# Nanobody mutants against a Burkholderiaceae hypothetical protein

Target, a hypothetical protein from Burkholderiaceae: MVSTVEREIPVKAYVVNQGGQLVATLENGVEIREDDPRVLADRLFEAGVRKEEVAMPDWRAGDVSPHAGVKIKLYARLAQLREL

Starting nanobody, the first reference: QVQLQESGGGLVQAGGSLTLSCAVSGLTISEALMGWFRQAPGKEREFVAAINEAFRRIYYTDSVKGRFTISRDNAKNTVFLQMNSLKPEDTAVYYCAADRKIGLLGVDLPERYDYWGQGTQVTVSS

Structure prediction before any mutation:
Amino acid sequence: MVSTVEREIPVKAYVVNQGGQLVATLENGVEIREDDPRVLADRLFEAGVRKEEVAMPDWRAGDVSPHAGVKIKLYARLAQLREL
Amino acid sequence: QVQLQESGGGLVQAGGSLTLSCAVSGLTISEALMGWFRQAPGKEREFVAAINEAFRRIYYTDSVKGRFTISRDNAKNTVFLQMNSLKPEDTAVYYCAADRKIGLLGVDLPERYDYWGQGTQVTVSS
């Protein structure tokens, strides 16, 4: 039997930059690969993932970290989708 | 090129404490699933604890919950297992393990993990 930390909003998708492409990993290990952060946001939303449940490495991870403009576009699209 | 090196094992009296360390090279621990397993003589390797920093999850087997704490220092690329209130039943070789894939399925299964350390002996005397 294993247990998890209950007090934090759980991360359901982790998004990295890999070879110039965005790669989101879901809890079940499925990977979603997209060049366009807004397309990735649409696919994450369809999978039930909300803005606050997405994490990405910070700038200290170097090339693995998506560029700041890409992060902004991804989160902005997820916020927009929540309102629809 | 991935190497995991455990340290900190030893002999301790029941009720005592030890801290195990796992120094990692060749992969970044904040981007990986990191786990601790243990194996007592004549037994199968059993899950102890895991940390998945990307998904902000920490896991413990029931028998160590409340006594053991998994943690990490990303700057040193090192994972720790703080073991308190040790019991003779905790006597085992403790292994650090890693998997580059960060999904949440099967974190307690040895076959999930691709990389393993050599192990460090913990002996708890009564």
């Amino acid at each position: 039997m294993v247990s998890t930390v209950e007090r934090e909003i759980p991360v359901k998708a982790y998004v990295v930059n890999q070879g110039g492409q965005l790669v989101a990993t879901l809890e079940n290990g499925v990977e979603i690969r997209e060049d366009d952060p807004r397309v990735l946001a649409d696919r994450l939303f369809e999978a039930g993932v909300r803005k606050e449940e997405v994490a990405m490495p910070d700038w200290r991870a170097g090339d693995v970290s998506p560029h700041a403009g890409v992060k902004i576009k991804l989160y902005a699209r997820l916020a927009q989708l929540r309102e629809l | 090129q991935v190497q995991l090196q455990e340290s900190g094992g030893g002999l301790v009296q029941a009720g005592g404490s030890l801290t195990l360390s796992c120094a990692v090279s060749g992969l970044t621990i904040s981007e990986a699933l990191m786990g601790w397993f243990r194996q007592a003589p004549g037994k199968e390797r059993e899950f102890v604890a895991a940390i998945n920093e990307a998904f902000r999850r920490i896991y413990y087997t029931d028998s160590v919950k409340g006594r053991f704490t998994i943690s990490r220092d990303n700057a040193k690329n090192t994972v720790f297992l703080q073991m308190n209130s040790l019991k003779p039943e905790d006597t085992a070789v403790y292994y650090c393990a890693a998997d580059r894939k960060i999904g949440l399925l099967g974190v307690d299964l040895p076959e999930r993990y691709d990389y393993w350390g050599q192990g460090t002996q913990v002996t708890v005397s009564s």

Every structure and every binding effect on this page was computed; none of it was measured.

## CDR3 at position 104

The first mutant carried a single mutation in CDR3, Leu104 to Ile (numbering runs straight along the chain shown). It ranked lower than the reference, which was kept. In the reference, the backbone of Leu104 hydrogen-bonded to the backbone of target Glu27, and its side chain lay against the same residue. Ile104 kept both contacts. What disappeared was next door: binder Leu105 no longer rested on target Asn28. Leu and Ile are equally greasy and similar in size, so the small change in side-chain shape may have disturbed the neighbor, though the contacts don't prove it.

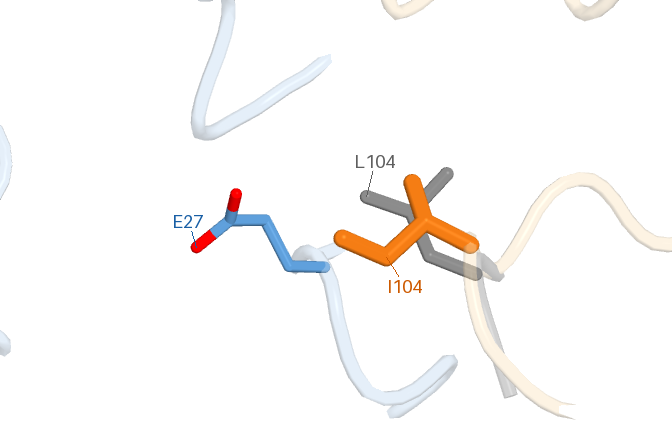
Close-up of Leu104 to Ile, with the old side chain in gray, the new one in orange and target Glu27 in blue. Throughout, dashed lines are the polar contacts of just the one model drawn; the discussion ignores those that don't recur across predictions.

## CDR2 around position 55

The next mutant combined Phe55 to Asn and Ile58 to Lys in CDR2 with Ile102 to Tyr in CDR3. It was predicted to bind far worse, and the reference stood. Phe55 had been the broadest contact of the starting design, covering target Val11, Lys12, Tyr14, Thr25, Leu26 and Glu27. Ile58 only grazed Ser3, Thr4 and Val5, while Ile102 sat on Tyr14 and Thr25. The mutant could not be placed on the target with confidence, so it offers no new contacts to read. Two greasy side chains had become polar or charged, which probably hurt, but the three mutations can't be separated here.

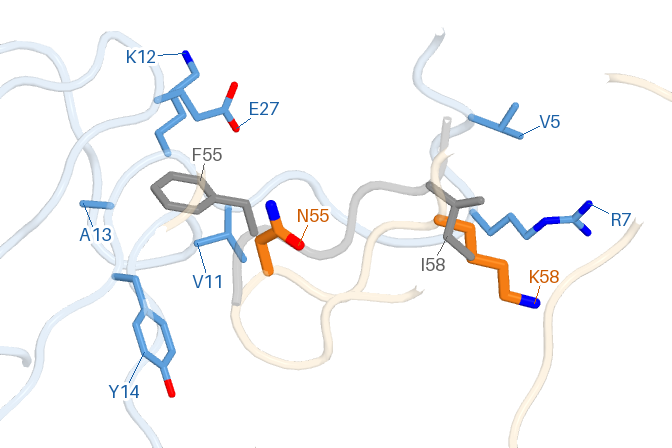
Close-up of Phe55 to Asn and Ile58 to Lys, with target Val5, Arg7, Val11, Lys12, Ala13, Tyr14 and Glu27.

Another mutant changed only Phe55, to Gly. It ranked far lower, and the reference did not change. This time the loss belongs to one position. Gly has no side chain, so nothing could replace the aromatic ring that had covered the six target residues from Val11 to Glu27. The likely reason is simply that missing bulk. Again, the prediction gave no trustworthy placement of the mutant.

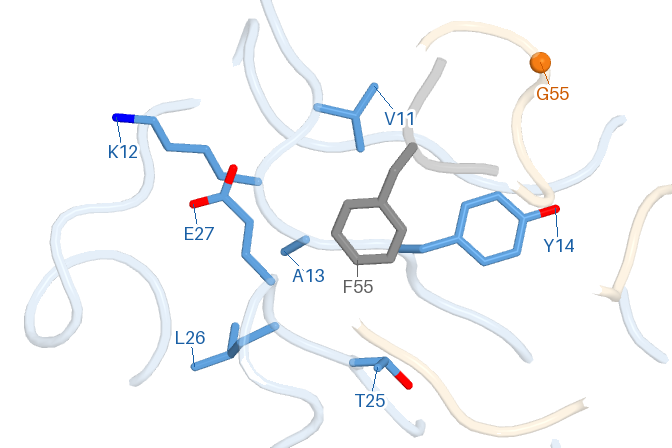
Close-up of Phe55 to Gly, the variant laid onto the reference's pose, with target Val11, Lys12, Ala13, Tyr14, Thr25, Leu26 and Glu27.

Phe55 to Asn came back in a mutant that also had Tyr59 to Asn in CDR2 and Leu105 to Thr in CDR3. It too was predicted to bind far worse and was not carried forward. Besides the wide Phe55 contact, the mutations replaced Tyr59, which lay against target Val2 and Thr4, and Leu105, which lay against Asn28. All three new side chains are smaller and polar, so a loss of nonpolar contact is a reasonable inference. How much each contributed is unknown, since no reliable complex came out.

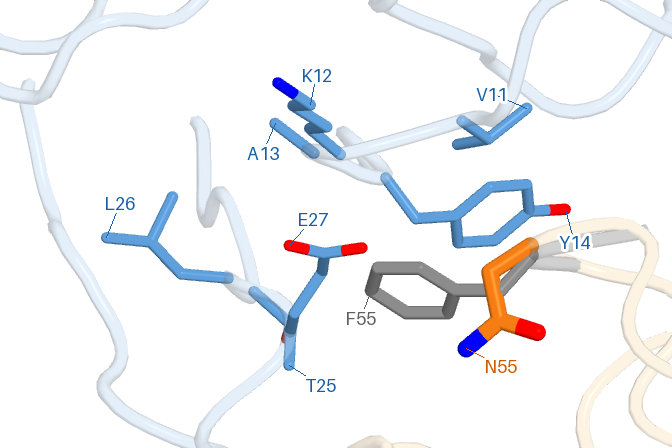
Close-up of Phe55 to Asn, the variant laid onto the reference's pose, with target Val11, Lys12, Ala13, Tyr14, Thr25, Leu26 and Glu27.

The following mutant joined Glu31 to Asn in CDR1, Phe55 to Val in CDR2 and Leu104 to Glu in CDR3. Its rank fell far below the reference, which remained in place. Glu31 had hydrogen-bonded to target Tyr14 and rested on it, and Leu104 had lain against target Glu27. Putting a Glu at position 104 brings one negative charge toward another, a plausible source of repulsion. Val55 is still greasy but much smaller than Phe. With no confident complex, the blame can't be divided among the three.

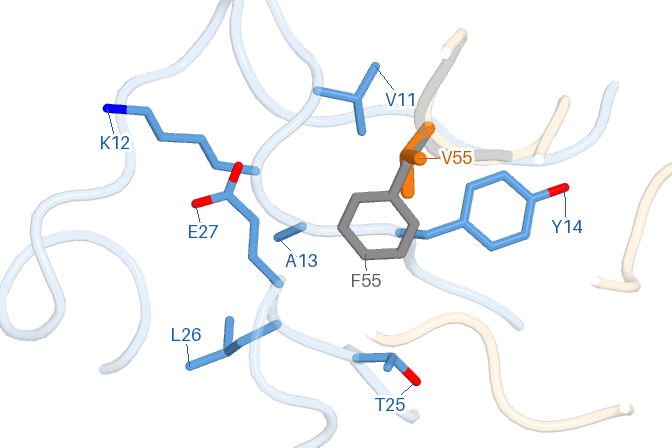
Close-up of Phe55 to Val, the variant laid onto the reference's pose, with target Val11, Lys12, Ala13, Tyr14, Thr25, Leu26 and Glu27.

## CDR3 at positions 109 and 103

The next mutant had one mutation late in CDR3, Leu109 to Arg. It ranked higher than the reference and took its place, so Arg109 was carried forward. Neither Leu109 nor Arg109 held a steady contact with the target. The contacts therefore don't explain the gain. An effect on the nanobody itself is possible, but nothing here shows one.

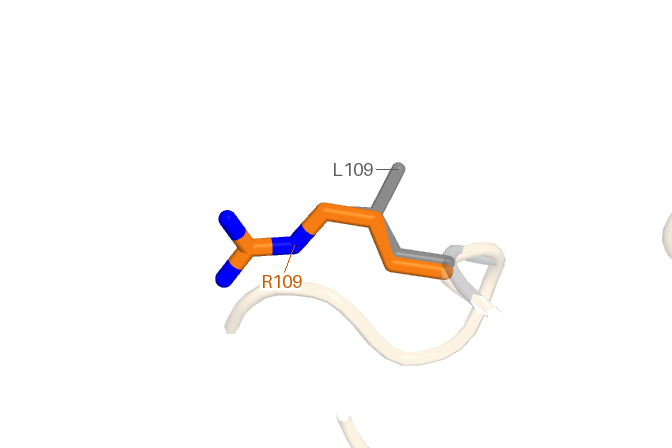
Close-up of Leu109 to Arg, where no target residue is close enough to be drawn.

On that new reference, Gly103 to Arg was made in CDR3. The mutant was predicted to bind far worse, and the Arg109 design stayed the reference. Gly103 had come only lightly near target Thr25, Leu26, Glu27 and Gly29. Arg is long and charged, and it may have been too bulky for a spot that had held no side chain at all. The predicted complex was too uncertain to show where the Arg would go.

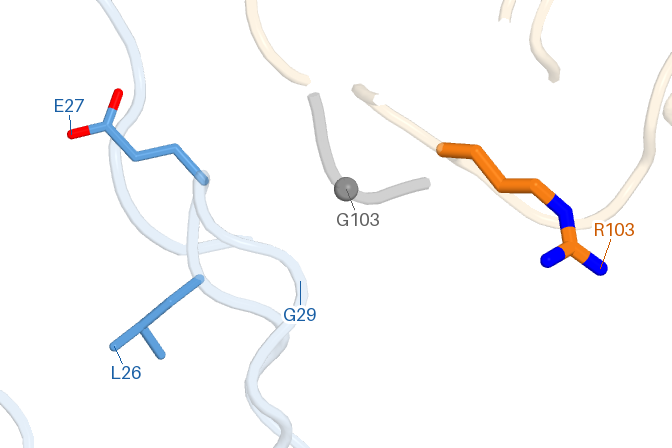
Close-up of Gly103 to Arg, with target Leu26, Glu27 and Gly29.

## CDR2 at positions 54 and 55

Next came Ala54 to Pro in CDR2, as a single mutation. This mutant ranked higher and became the reference, now with Pro54 and Arg109. Ala54 had rested against target Tyr14, and Pro54 did the same. Pro offers a somewhat larger nonpolar surface to the aromatic ring, which may account for the gain, although the list of contacts was unchanged.

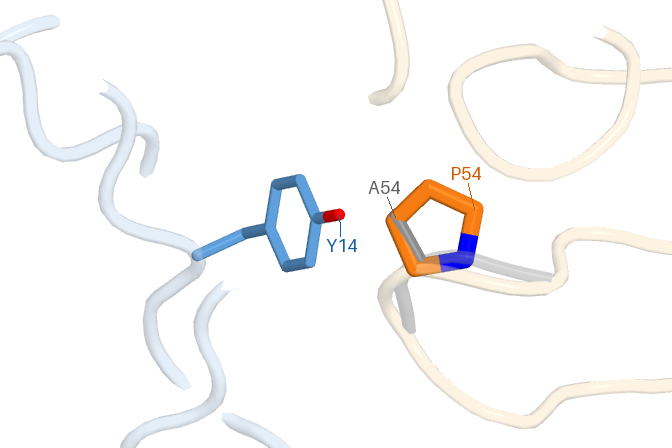
Close-up of Ala54 to Pro, with target Tyr14.

Phe55 to Asp was then tried alone. It was predicted to bind far worse, leaving the reference as it was. The Phe side chain had still been spread over target Val11, Lys12, Tyr14, Thr25, Leu26 and Glu27. Asp is small and negatively charged, a poor stand-in for a large nonpolar ring, and that mismatch is the probable reason. One might have hoped for a pairing with the positive Lys12, but no dependable complex was predicted in which to look for it.

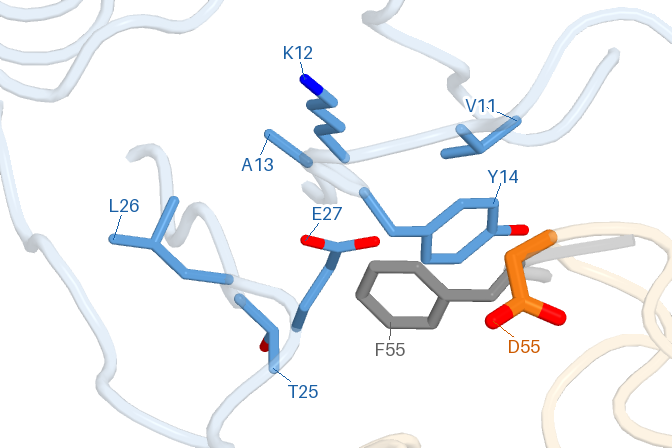
Close-up of Phe55 to Asp, the variant laid onto the reference's pose, with target Val11, Lys12, Ala13, Tyr14, Thr25, Leu26 and Glu27.

## CDR3 at position 104 again

Leu104 to Gly, a single mutation, ranked far lower than the reference and was dropped. It makes an instructive comparison with Ile104. Gly104 kept the backbone-to-backbone hydrogen bond with target Glu27 but lost the side-chain contact with that residue. The inference is that the hydrogen bond alone was not enough, and that a nonpolar side chain was needed beside it.

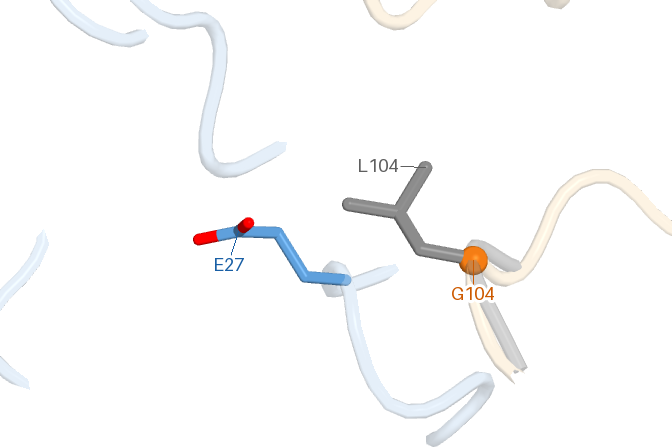
Close-up of Leu104 to Gly, with target Glu27.

## CDR2 at positions 54 and 55 again

The next mutation exchanged the new Pro54 for Glu. The mutant was predicted to bind far worse, so Pro54 stayed in the reference. Pro54 had lain against target Tyr14, a contact that Ala54 had also made. Glu is longer and negatively charged, and it probably suited that nonpolar contact badly. The complex could not be predicted with confidence, so the position of Glu54 is unknown.

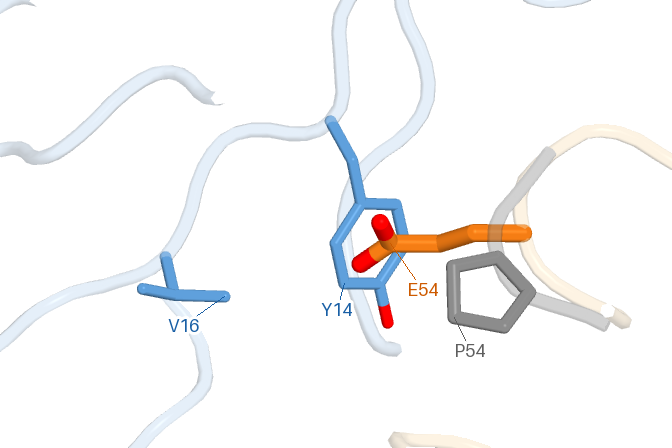
Close-up of Pro54 to Glu, the variant laid onto the reference's pose, with target Tyr14 and Val16.

Phe55 to Tyr was the mildest mutation made at this position. Even so, the mutant ranked far lower and the reference was kept. Tyr retains the aromatic ring and adds one hydroxyl group. Phe55 had been in contact with Val11, Lys12, Tyr14, Thr25, Leu26 and Glu27 of the target, and there may have been no good place for an extra polar group among them. That remains a guess, because the mutant had no well-defined complex.

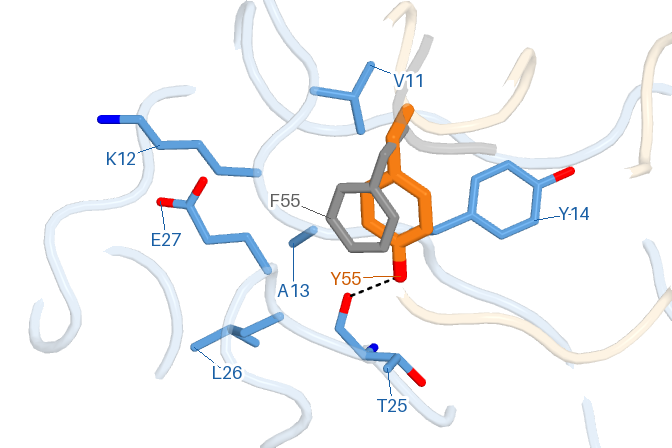
Close-up of Phe55 to Tyr, with target Val11, Lys12, Ala13, Tyr14, Thr25, Leu26 and Glu27.

## CDR3 at positions 103 and 105

Gly103 to Arg was made a second time, now on the reference containing Pro54. The result was again a far lower rank, and the reference held. This time there were contacts to read. Arg103 made only light contact with target Glu27, Asn28 and Gly29, while binder Phe55 lost its contact with target Tyr14. Making room for the large Arg may have cost part of the Phe55 contact. Its positive charge, near the negative Glu27, did not make up for that.

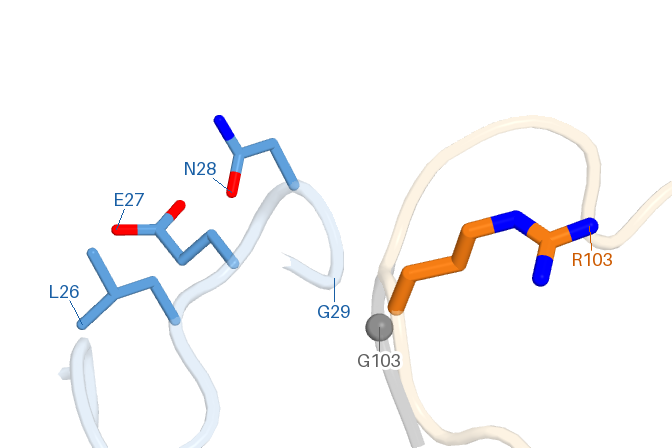
Close-up of Gly103 to Arg, with target Leu26, Glu27, Asn28 and Gly29.

Leu105 to Gly followed as a single mutation. This mutant ranked lower, and the reference was unchanged. Leu105 had rested on target Asn28, whereas Gly105 had no steady contact with the target. Binder Tyr60 also lost its contact with target Val5. Removing the side chain at 105 plausibly explains the first loss; the contacts don't say why Tyr60 was affected.

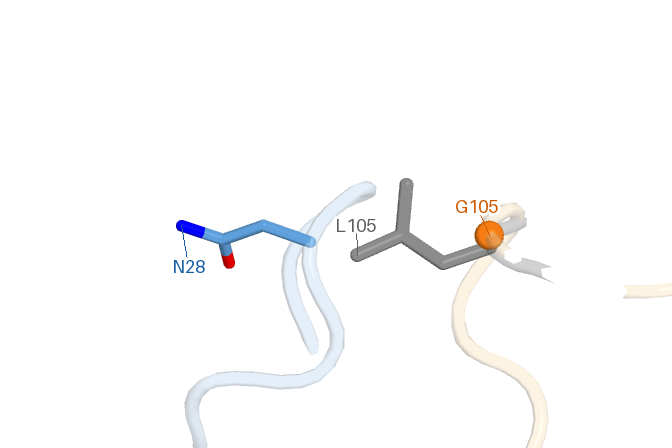
Close-up of Leu105 to Gly, with target Asn28.

## CDR1 at position 31, and CDR2 at position 57

In CDR1, Glu31 to Phe was made alone. It was predicted to bind worse than the reference and went no further. Glu31 had hydrogen-bonded to target Tyr14 and lain against it. Phe31 turned to other residues, settling on target Pro57, Ala61 and Val64, and binder Tyr60 again lost Val5. Phe cannot form a side-chain hydrogen bond like the one Glu made, so the new greasy contacts probably did not repay that loss.

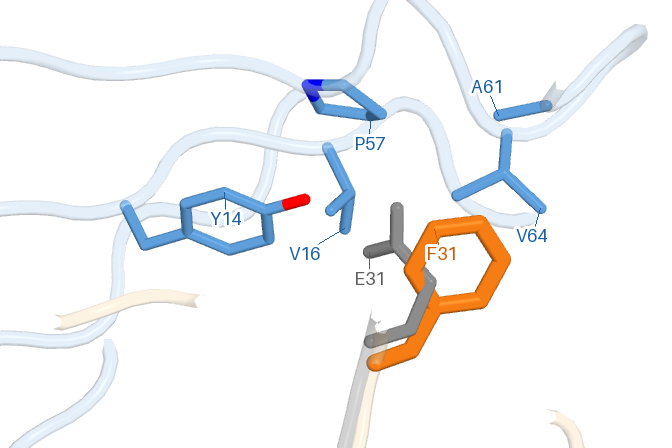
Close-up of Glu31 to Phe, with target Tyr14, Val16, Pro57, Ala61 and Val64.

In CDR2, Arg57 to Phe ranked far lower, and the reference was retained. Arg57 had done several jobs: it formed salt bridges with target Glu6 and Glu27, lay against Glu6, and used its side chain to hydrogen-bond to the backbone of Val11. Phe57 lay against target Arg7 instead. Binder Tyr59 lost Val2, and binder Asp62 lost its side-chain contact with Met1. Phe has no charge to offer two negative residues, which is the likeliest reason for the drop.

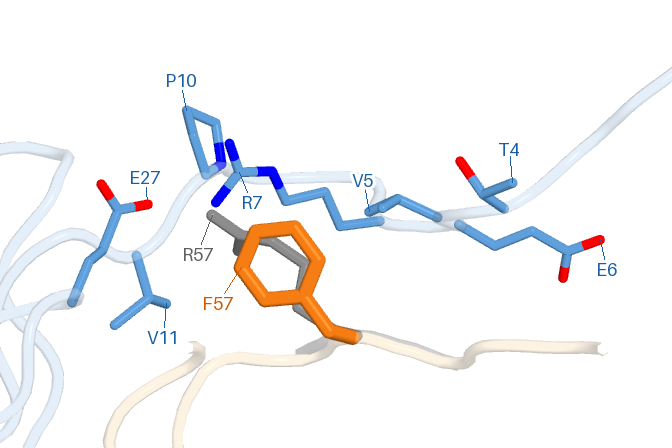
Close-up of Arg57 to Phe, with target Thr4, Val5, Glu6, Arg7, Pro10, Val11 and Glu27.

## CDR1 and position 55 together

One mutant combined Ser30 to Asp and Glu31 to Gln in CDR1 with Phe55 to Pro in CDR2. It was predicted to bind far worse and was left behind. Ser30 had only brushed target Tyr14, Glu31 had hydrogen-bonded to it, and Phe55 had made its usual broad contact. Pro is nonpolar, but it is smaller than Phe and has no aromatic ring, so lost coverage is a fair inference. The CDR1 mutations may have contributed too, and no confident complex was available to settle it.

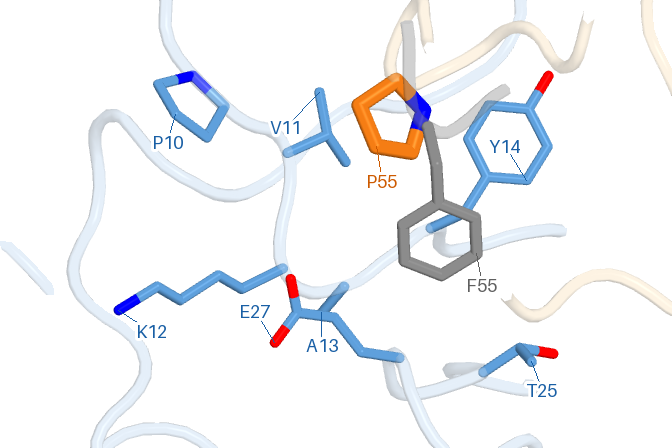
Close-up of Phe55 to Pro, the variant laid onto the reference's pose, with target Pro10, Val11, Lys12, Ala13, Tyr14, Thr25 and Glu27.

## CDR1 position 34 with CDR3

Another triple mutant had Met34 to Leu in CDR1 and Leu104 to Val and Leu105 to Tyr in CDR3. It ranked higher and became the reference, with all three mutations carried forward. Position 34 had no steady target contact before or after. Val104 kept both the backbone hydrogen bond and the side-chain contact with target Glu27. Tyr105 rested on Glu27 as well as Asn28, where Leu105 had reached only Asn28. The larger aromatic side chain may have helped, but the mutations were never tested apart.

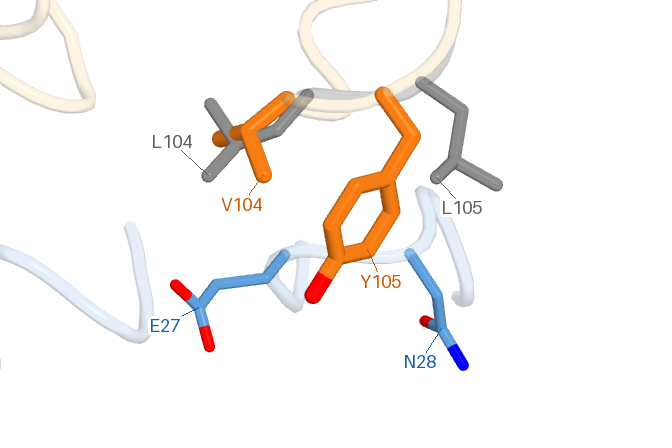
Close-up of Leu105 to Tyr and Leu104 to Val, with target Glu27 and Asn28.

## CDR2 position 59 with CDR3

The next mutant joined Tyr59 to Ile in CDR2 with Gly103 to Phe and Tyr105 to Pro in CDR3. It ranked far lower, and the reference stayed. Ile59 kept its contacts with target Val2 and Thr4. Phe103 settled on target Gly29, and binder Glu31 gained Pro57. Against that, Pro105 only skimmed Glu27 and Asn28, and binder Ile102 lost Thr25. Replacing the aromatic Tyr105 with a smaller Pro may have weakened this edge, though the three mutations can't be judged separately.

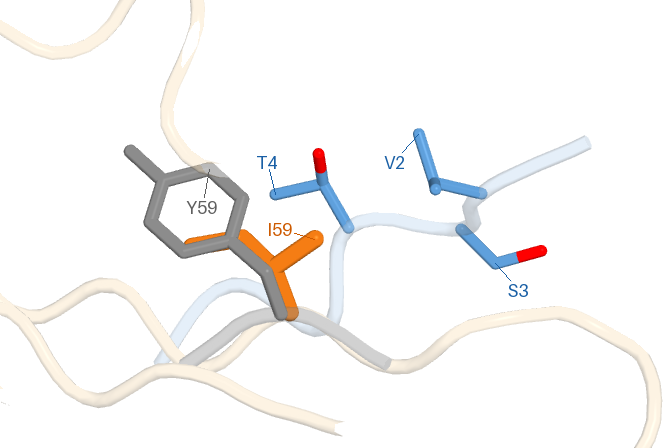
Close-up of Tyr59 to Ile, with target Val2, Ser3 and Thr4.

## The best design

The overall best was the mutant that brought in Leu34, Val104 and Tyr105 on top of Pro54 and Arg109. It ranked far higher than the starting nanobody, and its complex was predicted with confidence.

Best design: QVQLQESGGGLVQAGGSLTLSCAVSGLTISEALLGWFRQAPGKEREFVAAINEPFRRIYYTDSVKGRFTISRDNAKNTVFLQMNSLKPEDTAVYYCAADRKIGVYGVDRPERYDYWGQGTQVTVSS

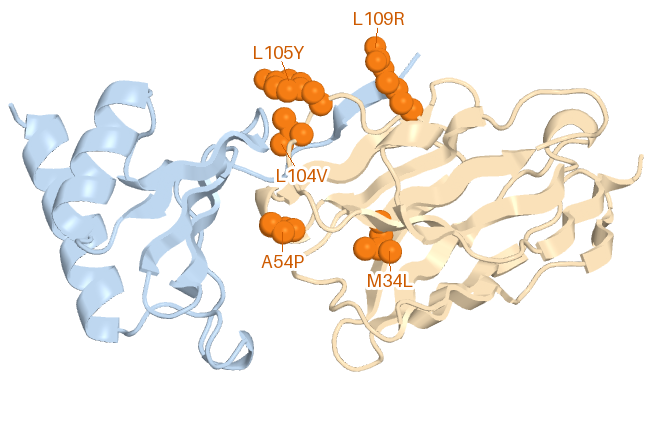
The whole final complex, with the target in pale blue, the binder in pale orange and the side chains that differ from the start as orange spheres.

## What this target wants from a binder

The predictions favor a binder built around Phe55. Its ring covers a patch of the target from Val11 to Tyr14 and from Thr25 to Glu27. Gly, Asp and Tyr each failed there alone, and Asn, Val and Pro failed in combinations. The safest advice is to leave this Phe alone.

Beside it, position 54 favors a small nonpolar residue against target Tyr14: Pro did better than Ala, and Glu did much worse. Position 57 favors Arg, whose positive charge answers target Glu6 and Glu27; Phe was a poor replacement. At position 31, Glu is the best choice seen, thanks to its hydrogen bond with Tyr14. Phe lost ground there, while Asn and Gln were tried only alongside other mutations.

In CDR3, position 104 favors a nonpolar side chain next to its backbone hydrogen bond with target Glu27. Gly kept the bond and still fell far behind. Ile also ranked lower than Leu, while Val appeared in a successful combination, so the best shape remains open. Position 105 favors a side chain that can reach Asn28. Gly was worse, and Tyr looks promising, but only as part of a group. Position 103 is best left as Gly, since Arg failed twice and Phe failed in company.

Positions 34 and 109 show that a mutation can accompany a better rank without touching the target. Arg109 did so alone, for reasons the contacts don't reveal; Leu34 came with two others.

The edge of the interface, where Tyr59, Tyr60, Thr61 and Asp62 meet the first few target residues, was hardly tested. Keeping it intact is the cautious choice. Above all, the predictions warn against polar or charged replacements where the binder makes nonpolar contact, and against bulk at position 103.